# Side-chain substitutions in a minibinder against a Halococcus transcriptional regulator

The target is a transcriptional regulator from Halococcus, or possibly one domain of it.

Target sequence: MGERDTESAGGIPANGVPSDEAVRQEREQWDEGKTVKERIYETALTLREPTPVSVVADRAECTPESARRHLLWFAEIGIVEPVGEGQPAQFQRNPAYFRWKRANEARRTHSGDELATQLETLLERDRAYQDKYDVPEPAQVSAFDIADPDDHDALEAIWTDVNDWLTVREEQRVPTD

Starting binder sequence: NEIVRVLLKQGRQVFDYLRREARNPTASPASVLRVIQLFAKRLSQLLPRLSPDDAAEVIRELRRMAQ

This is the structural model for those sequences.
């Protein structure tokens, strides 16, 4: 009975990268073998000119609402840039991110692209904290709602997690030229 | 700034707790002091990661919360 339950894999947190388990389960159940977030990420890297959200959604095989949500997050961390003012309807890849990614691929050692692997690991750790605390970002963790303030070990553990989560999110930021 | 928001949320919770314990006749002074020490430790770890302007904002707001 539990083996057929895949609904948990469809929930994507606000700043979310799907967990490794969710990604693997979707790959085994879908022809493409990728999550919605991964498909949108790969599509975003191809956007050499301003592209409407609806076109991105079609290419990534997701709803326009999902595509917009993920593109806004990717813009916040520097992977894409919105085009237009107000509520942008178009996005393109960020030239600075693309140059940074190409430069890192050119400097790759025999062991692979360590920086790209590190980014993917950081996105996974970010998703794990979102799942653990059921909030999209560290600023929404309410330690005194989770633990009795007199349980000092629990309070310290929660605040240590929040500090690490802040570091994970800071390390995700893409360098600018 | 995400660190600013985290520190202000944690600070608000700590100062609300301190006010409640100040009115609690069975409060444990040692337990209250330990919560203060834990928050002070988190401040010392996170404040250096902020710009001078952001760190000044956090300190100003925490002082306001203490009143």
């Amino acid at each position: 009975m539990g083996e057929r339950d895949t609904e948990s894999a469809g929930g994507i947190p606000a700043n979310g990268v799907p967990s490794d388990e969710a990604v693997r389960q979707e790959r085994e159940q879908w022809d493409e073998g990728k999550t919605v977030k991964e498909r949108i990420y790969e599509t975003a890297l191809t956007l050499r000119e301003p592209t409407p959200v609806s076109v991105v959604a079609d290419r990534a095989e997701c709803t326009p609402e999902s595509a917009r949500r993920h593109l806004l997050w990717f813009a916040e961390i520097g992977i894409v840039e919105p085009v237009g003012e107000g509520q942008p309807a178009q996005f393109q890849r960020n030239p600075a991110y693309f140059r940074w990614k190409r430069a890192n691929e050119a400097r790759r050692t025999h062991s692979g692209d360590e920086l790209a692997t590190q980014l993917e690991t950081l996105l996974e750790r970010d998703r794990a904290y979102q799942d653990k605390y059921d909030v999209p970002e560290p600023a929404q963790v309410s330690a005194f709602d989770i633990a009795d303030p007199d349980d000092h070990d629990a309070l310290e553990a929660i605040w240590t997690d929040v500090n690490d989560w802040l570091t994970v999110r800071e390390e995700q930021r893409v360098p600018t030229d | 700034n995400e660190i600013v928001r985290v520190l202000l949320k944690q600070g608000r919770q700590v100062f609300d707790y301190l006010r409640r314990e100040a009115r609690n006749p069975t409060a444990s002074p040692a337990s209250v002091l330990r919560v203060i020490q834990l928050f002070a430790k988190r401040l010392s770890q996170l404040l250096p990661r902020l710009s001078p302007d952001d760190a000044a904002e956090v300190i100003r707001e925490l002082r306001r919360m203490a009143q």

Nothing here rests on binding measurements: every structure and outcome is a computed prediction.

## Glutamate in place of Gln13

Gln13, in the binder's first helix, rests against the target's Phe144. Glutamate here is predicted to be helpful, and the variant becomes the reference, the best design so far and the basis for the next substitution.

Glu13 keeps that contact, reaches the target's Ser142 and hydrogen-bonds to the backbone of Ala143 and Phe144. A carboxylate is a good acceptor for backbone NH groups, which probably explains the gain.

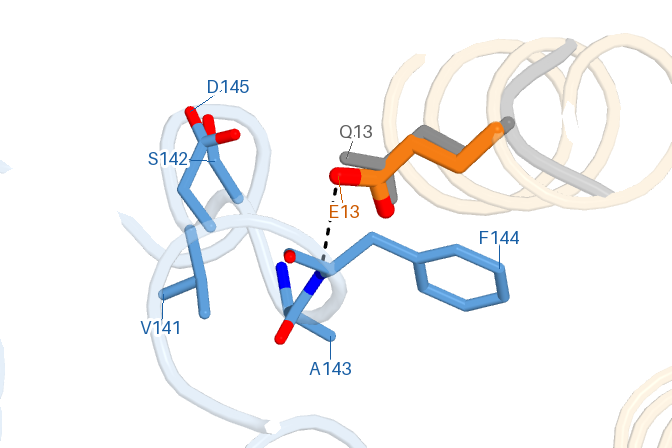
Glutamate in place of Gln13 beside target residues Val141 to Asp145, with the old side chain gray, the new one orange and the target's residues blue. Here and below, any dashes link polar atoms that lie close in one sampled model; the text follows the consensus of the predictions, so the two can differ.

## Arginine in place of Glu57

Glu57, in the binder's third helix, has no lasting contact with the target. Reversing its charge brings a predicted loss.

Arg57 makes no steady contact either, so the interface offers no direct explanation. Added positive charge may be unfavorable near this acidic target.

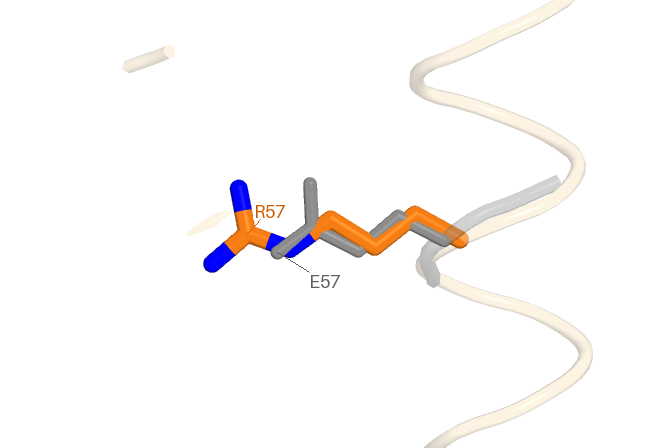
Arginine in place of Glu57, with no target residue close enough to draw.

## Isoleucine in place of Val14

The binder's Val14 sits against the target's Phe144 and Trp159. The isoleucine variant is inferior by the score.

Ile14 touches both rings too. Elsewhere, the binder's Tyr17 loses its hydrogen bond to the target's Asp150, while its Arg42 gains bonds to the target's Glu156. The space may be too snug for an extra carbon.

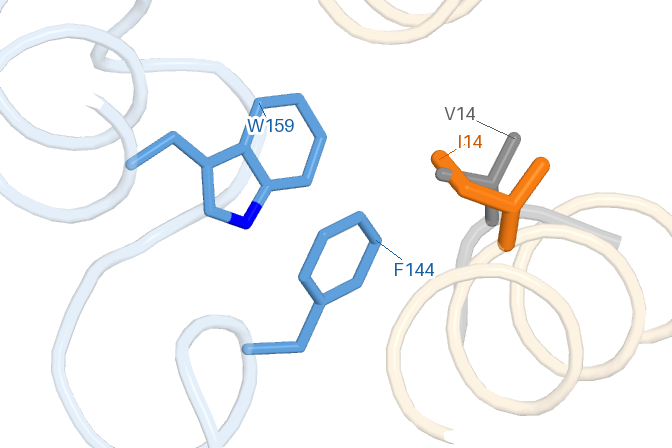
Isoleucine in place of Val14, with the target's Phe144 and Trp159.

## Leucine in place of Gln10

Gln10 in the first helix leans on the target's Trp159. Leucine is predicted to be harmful.

It still meets Trp159, but the binder's Tyr17 and Val35 lose their holds on the target's Asp150 and Pro149, respectively. A branched side chain may seat the helix less well than slender glutamine, despite being more hydrophobic.

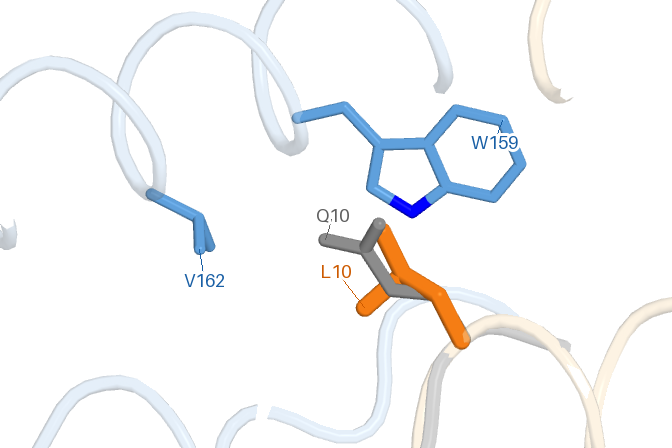
Leucine in place of Gln10, with the target's Trp159 and Val162.

## Tyrosine in place of Ser31

Ser31, in the binder's second helix, hydrogen-bonds to the target's Asp150 and His152. With tyrosine, the result is a predicted loss.

The ring lies against both residues and a backbone bond to His152 survives, but the side-chain hydrogen bonds disappear. Serine's hydroxyl, close to the main chain, seems better placed for these partners.

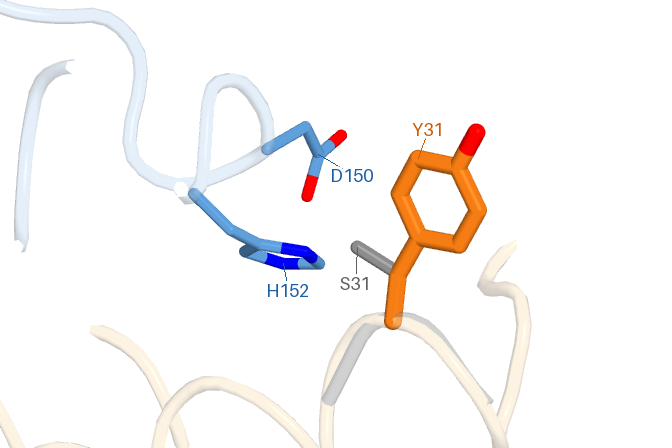
Tyrosine in place of Ser31 near the target's Asp150 and His152, with the old binder laid onto the new pose.

## Proline in place of Glu2

The binder's Glu2 forms a salt bridge with the target's Arg169 and touches Pro138 and Leu166, although it also lies near the like-charged Glu137. By the score, proline is inferior.

Pro2 only grazes the target's Glu76 and Leu166. Losing the salt bridge and most of the packing probably outweighs any relief from repulsion.

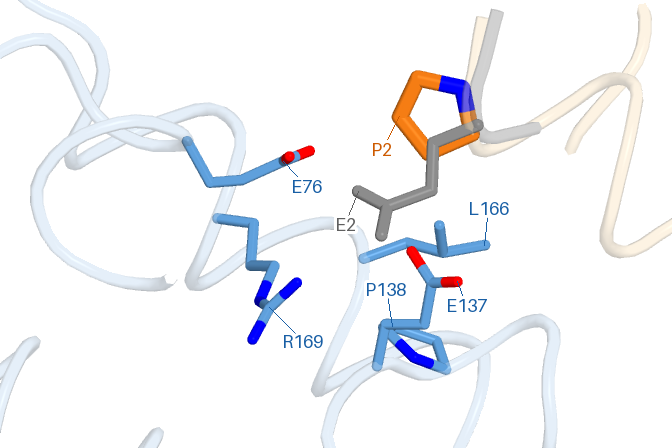
Proline in place of Glu2, with the target's Glu76, Glu137, Pro138, Leu166 and Arg169.

## Tryptophan in place of Tyr17

The binder's Tyr17 lies against the target's Phe144 and Pro149 and hydrogen-bonds to Asp150. Tryptophan causes a large predicted loss.

Trp17 retains the ring contacts but not the hydrogen bond, and the pose shifts. The binder's Glu13 also loses its bond to the target's Ala143, and Ser31 its backbone bond to the target's His152. The larger ring likely displaces neighboring anchors.

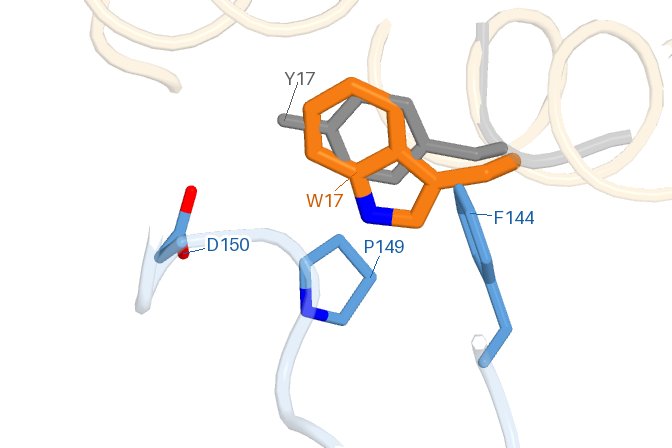
Tryptophan in place of Tyr17 near the target's Phe144, Pro149 and Asp150, with the old binder laid onto the new pose.

## Lysine in place of Val14

The reference still has Val14 against the target's Phe144 and Trp159. Lysine is predicted to be very harmful.

The variant cannot be placed on the target reliably, so its contacts are unknown. Together with the isoleucine result, this suggests a tight hydrophobic site where extra size is costly and a buried charge more so.

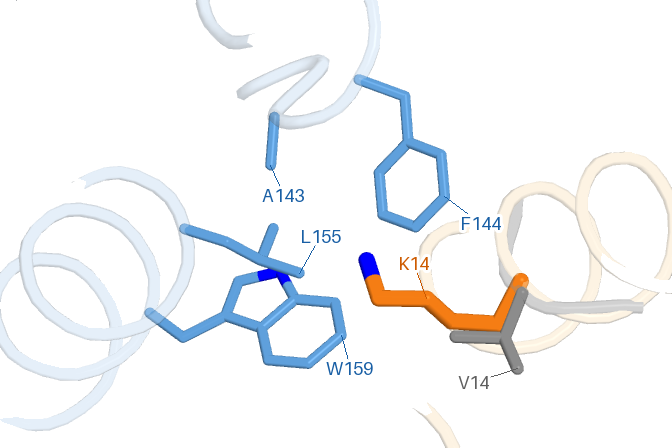
Lysine in place of Val14, with the variant laid onto the earlier pose near the target's Ala143, Phe144, Leu155 and Trp159.

## Tryptophan in place of Lys9

Lys9 in the first helix touches and hydrogen-bonds to the target's Ser142. Tryptophan is predicted to be harmless but no improvement, so lysine stays.

Trp9 bonds instead to the backbone of the target's Val141. One hydrogen bond to this loop apparently serves about as well as another.

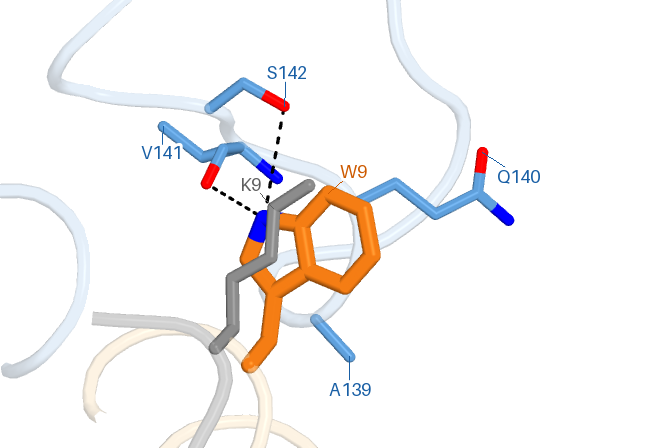
Tryptophan in place of Lys9, with target residues Ala139 to Ser142.

## Asparagine in place of Arg42

In the reference, Arg42 of the second helix lies along the target's Trp159. The asparagine variant is about level by the score and is not kept.

Asn42 preserves that contact and adds a hydrogen bond to the target's Asn163. The new bond may just offset what the long, charged arginine offered.

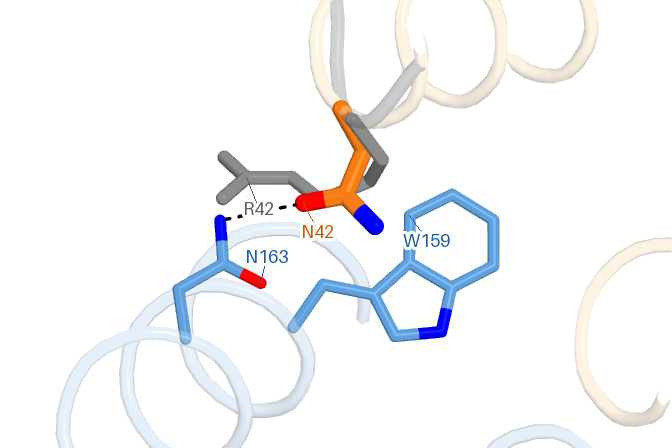
Asparagine in place of Arg42 near the target's Trp159 and Asn163, with the old binder laid onto the new pose.

## Lysine in place of Glu2

The binder's Glu2 pairs with the target's Arg169 and rests against Pro138 and Leu166. The lysine variant is far inferior by the score.

Lys2 loses the packing and puts a positive charge near Arg169. Proline removed the attraction, whereas lysine turns it into repulsion, which plausibly accounts for the larger loss.

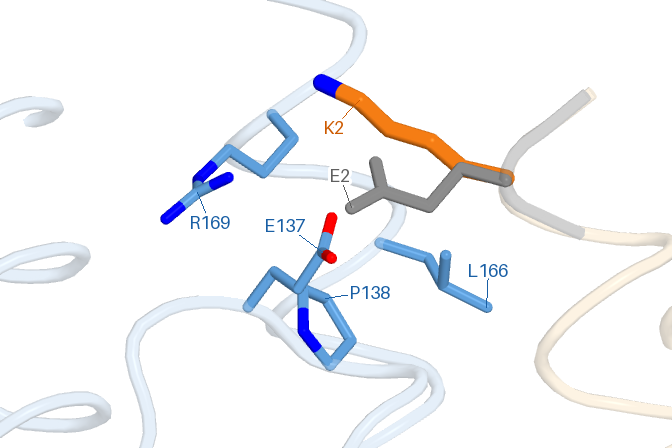
Lysine in place of Glu2, with the target's Glu137, Pro138, Leu166 and Arg169.

## Phenylalanine in place of Leu38

Leu38, in the second helix, nestles among the target's His152, Glu156 and Trp159. A large predicted loss follows the substitution.

Phe38 touches the same residues, so the contacts alone do not explain it. A rigid ring may fit this space poorly.

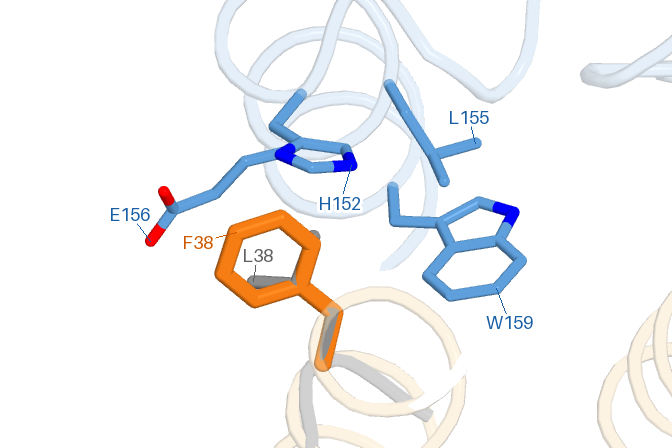
Phenylalanine in place of Leu38, with the target's His152, Leu155, Glu156 and Trp159.

## Lysine in place of Leu46

The binder's Leu46 makes a hydrophobic contact with the target's Leu166. Lysine here is predicted to be harmful.

Lys46 touches the target's Asn163 instead. The binder's Gln45 and Arg49 lose their hydrogen bonds to the target's Asn163 and Thr167, respectively, suggesting that the leucine pairing steadies this end of the helix.

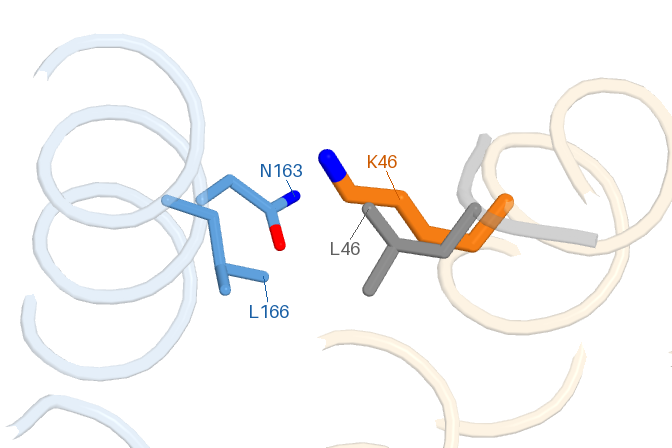
Lysine in place of Leu46, with the target's Asn163 and Leu166.

## Glutamate in place of Arg63

Arg63, in the third helix, has no steady partner on the target. Glutamate yields a predicted gain, and this variant, which also carries Glu13, becomes the reference.

Glu63 has no partner either. The binder's Arg42 gains a salt bridge and hydrogen bond to the target's Glu156, but those also appeared in the inferior Ile14 and Pro2 variants. The cause may instead be overall charge, consistent with the opposite swap at position 57.

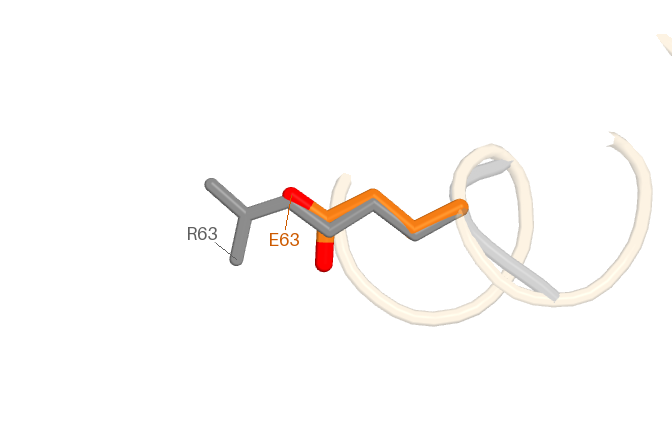
Glutamate in place of Arg63, with the old binder laid onto the new pose and no target residue close enough to draw.

## Glycine in place of Lys41

Lys41 in the second helix forms a salt bridge with the target's Glu156. Glycine proves inferior by the score.

Gly41 has no side chain to reach the target. Both the missing bridge and glycine's tendency to loosen helices could contribute.

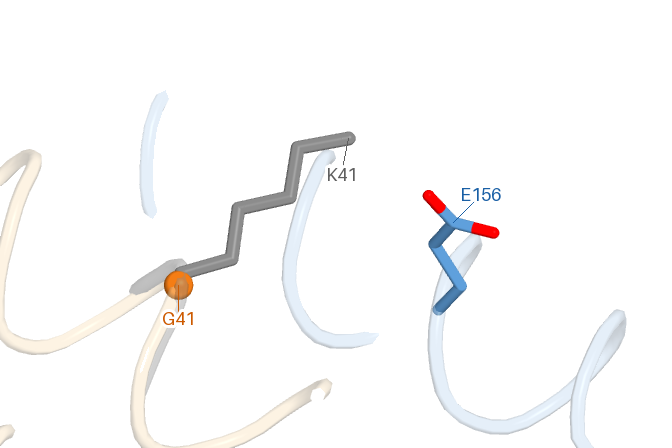
Glycine in place of Lys41, with the target's Glu156.

## Asparagine in place of Pro48

The binder's Pro48, late in the second helix, has no persistent target contact. Asparagine is predicted to be neutral and is not adopted.

Asn48 merely brushes the target's Arg48. The hydrogen bond from the binder's Tyr17 to the target's Asp150 disappears too, hinting that this bond alone is not decisive.

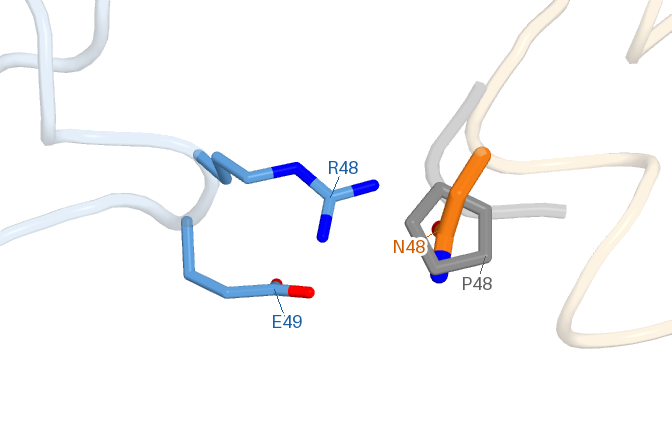
Asparagine in place of the binder's Pro48, with the target's Arg48 and Glu49.

## Arginine in place of Pro52

Pro52 begins the binder's third helix and does not engage the target steadily. Arginine brings neither a clear predicted gain nor a loss, so proline remains.

Arg52 finds no regular partner. Evidently, added positive charge is not penalized everywhere.

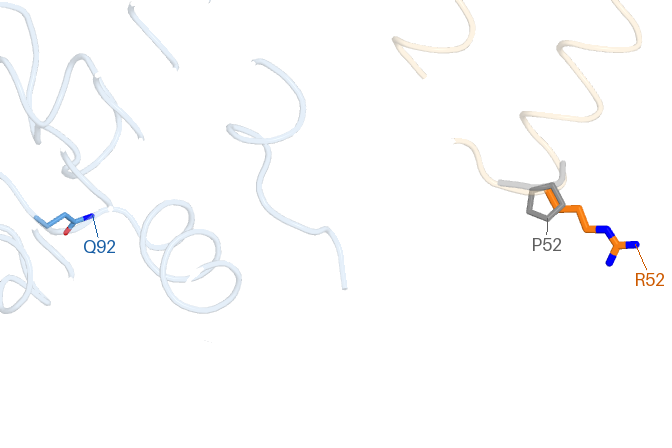
Arginine in place of Pro52, with the target's Gln92.

## Glutamine in place of Arg42

The binder's Arg42 now lies along the target's Trp159, forms a salt bridge and hydrogen bond with Glu156, and hydrogen-bonds to Thr160. The glutamine variant is superior by the score and becomes the reference.

Gln42 gives up those bonds, keeps Trp159 and hydrogen-bonds to the target's Asn163, while the binder's Leu38 regains a contact with the target's Leu155. Asparagine had the same partners without a gain, so glutamine's extra reach may give better geometry, although the two were tried on different references.

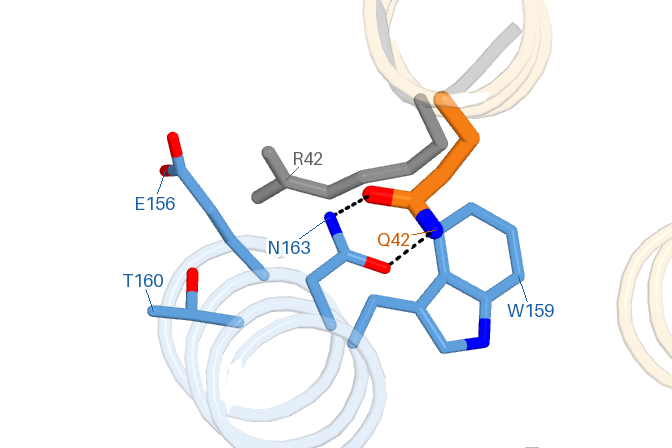
Glutamine in place of Arg42, with the target's Glu156, Trp159, Thr160 and Asn163.

## The final design

The best design carries Glu13, Gln42 and Glu63. It is far superior to the start by the score, and its interface is predicted with confidence.

Final binder sequence: NEIVRVLLKQGREVFDYLRREARNPTASPASVLRVIQLFAKQLSQLLPRLSPDDAAEVIRELERMAQ

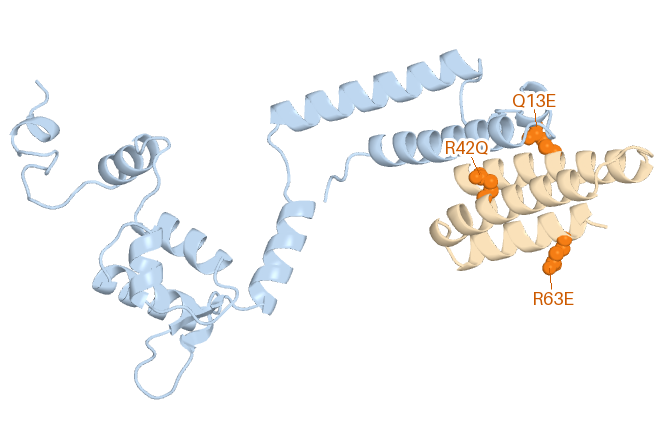
The whole final complex, with the target pale blue, the binder pale orange and the side chains that differ from the start as orange spheres.

## What this target wants from a binder

The predictions favor two helices that fit closely around the target's Phe144, Trp159 and Leu166. On the binder, that means small, hydrophobic valine at 14, tyrosine at 17, leucines at 38 and 46, and slender glutamine at 10. Ile3, Val6, Val35 and Phe39 also make hydrophobic contacts, but were never varied.

Around this core, the predictions favor well-placed polar groups: binder Glu2 for the target's Arg169, Glu13 for the backbone of Ala143 and Phe144, Ser31 for Asp150 and His152, Lys41 for Glu156, and Gln42 for Asn163. Away from the interface, glutamate is preferred to arginine at 57 and 63, while positions 9, 48 and 52 tolerate the substitutions tried.

The predictions argue against extra bulk at 14, 17, 31 and 38, lysine at hydrophobic positions 14 and 46, removing the salt bridges at 2 and 41, and positive charge facing the target's Arg169.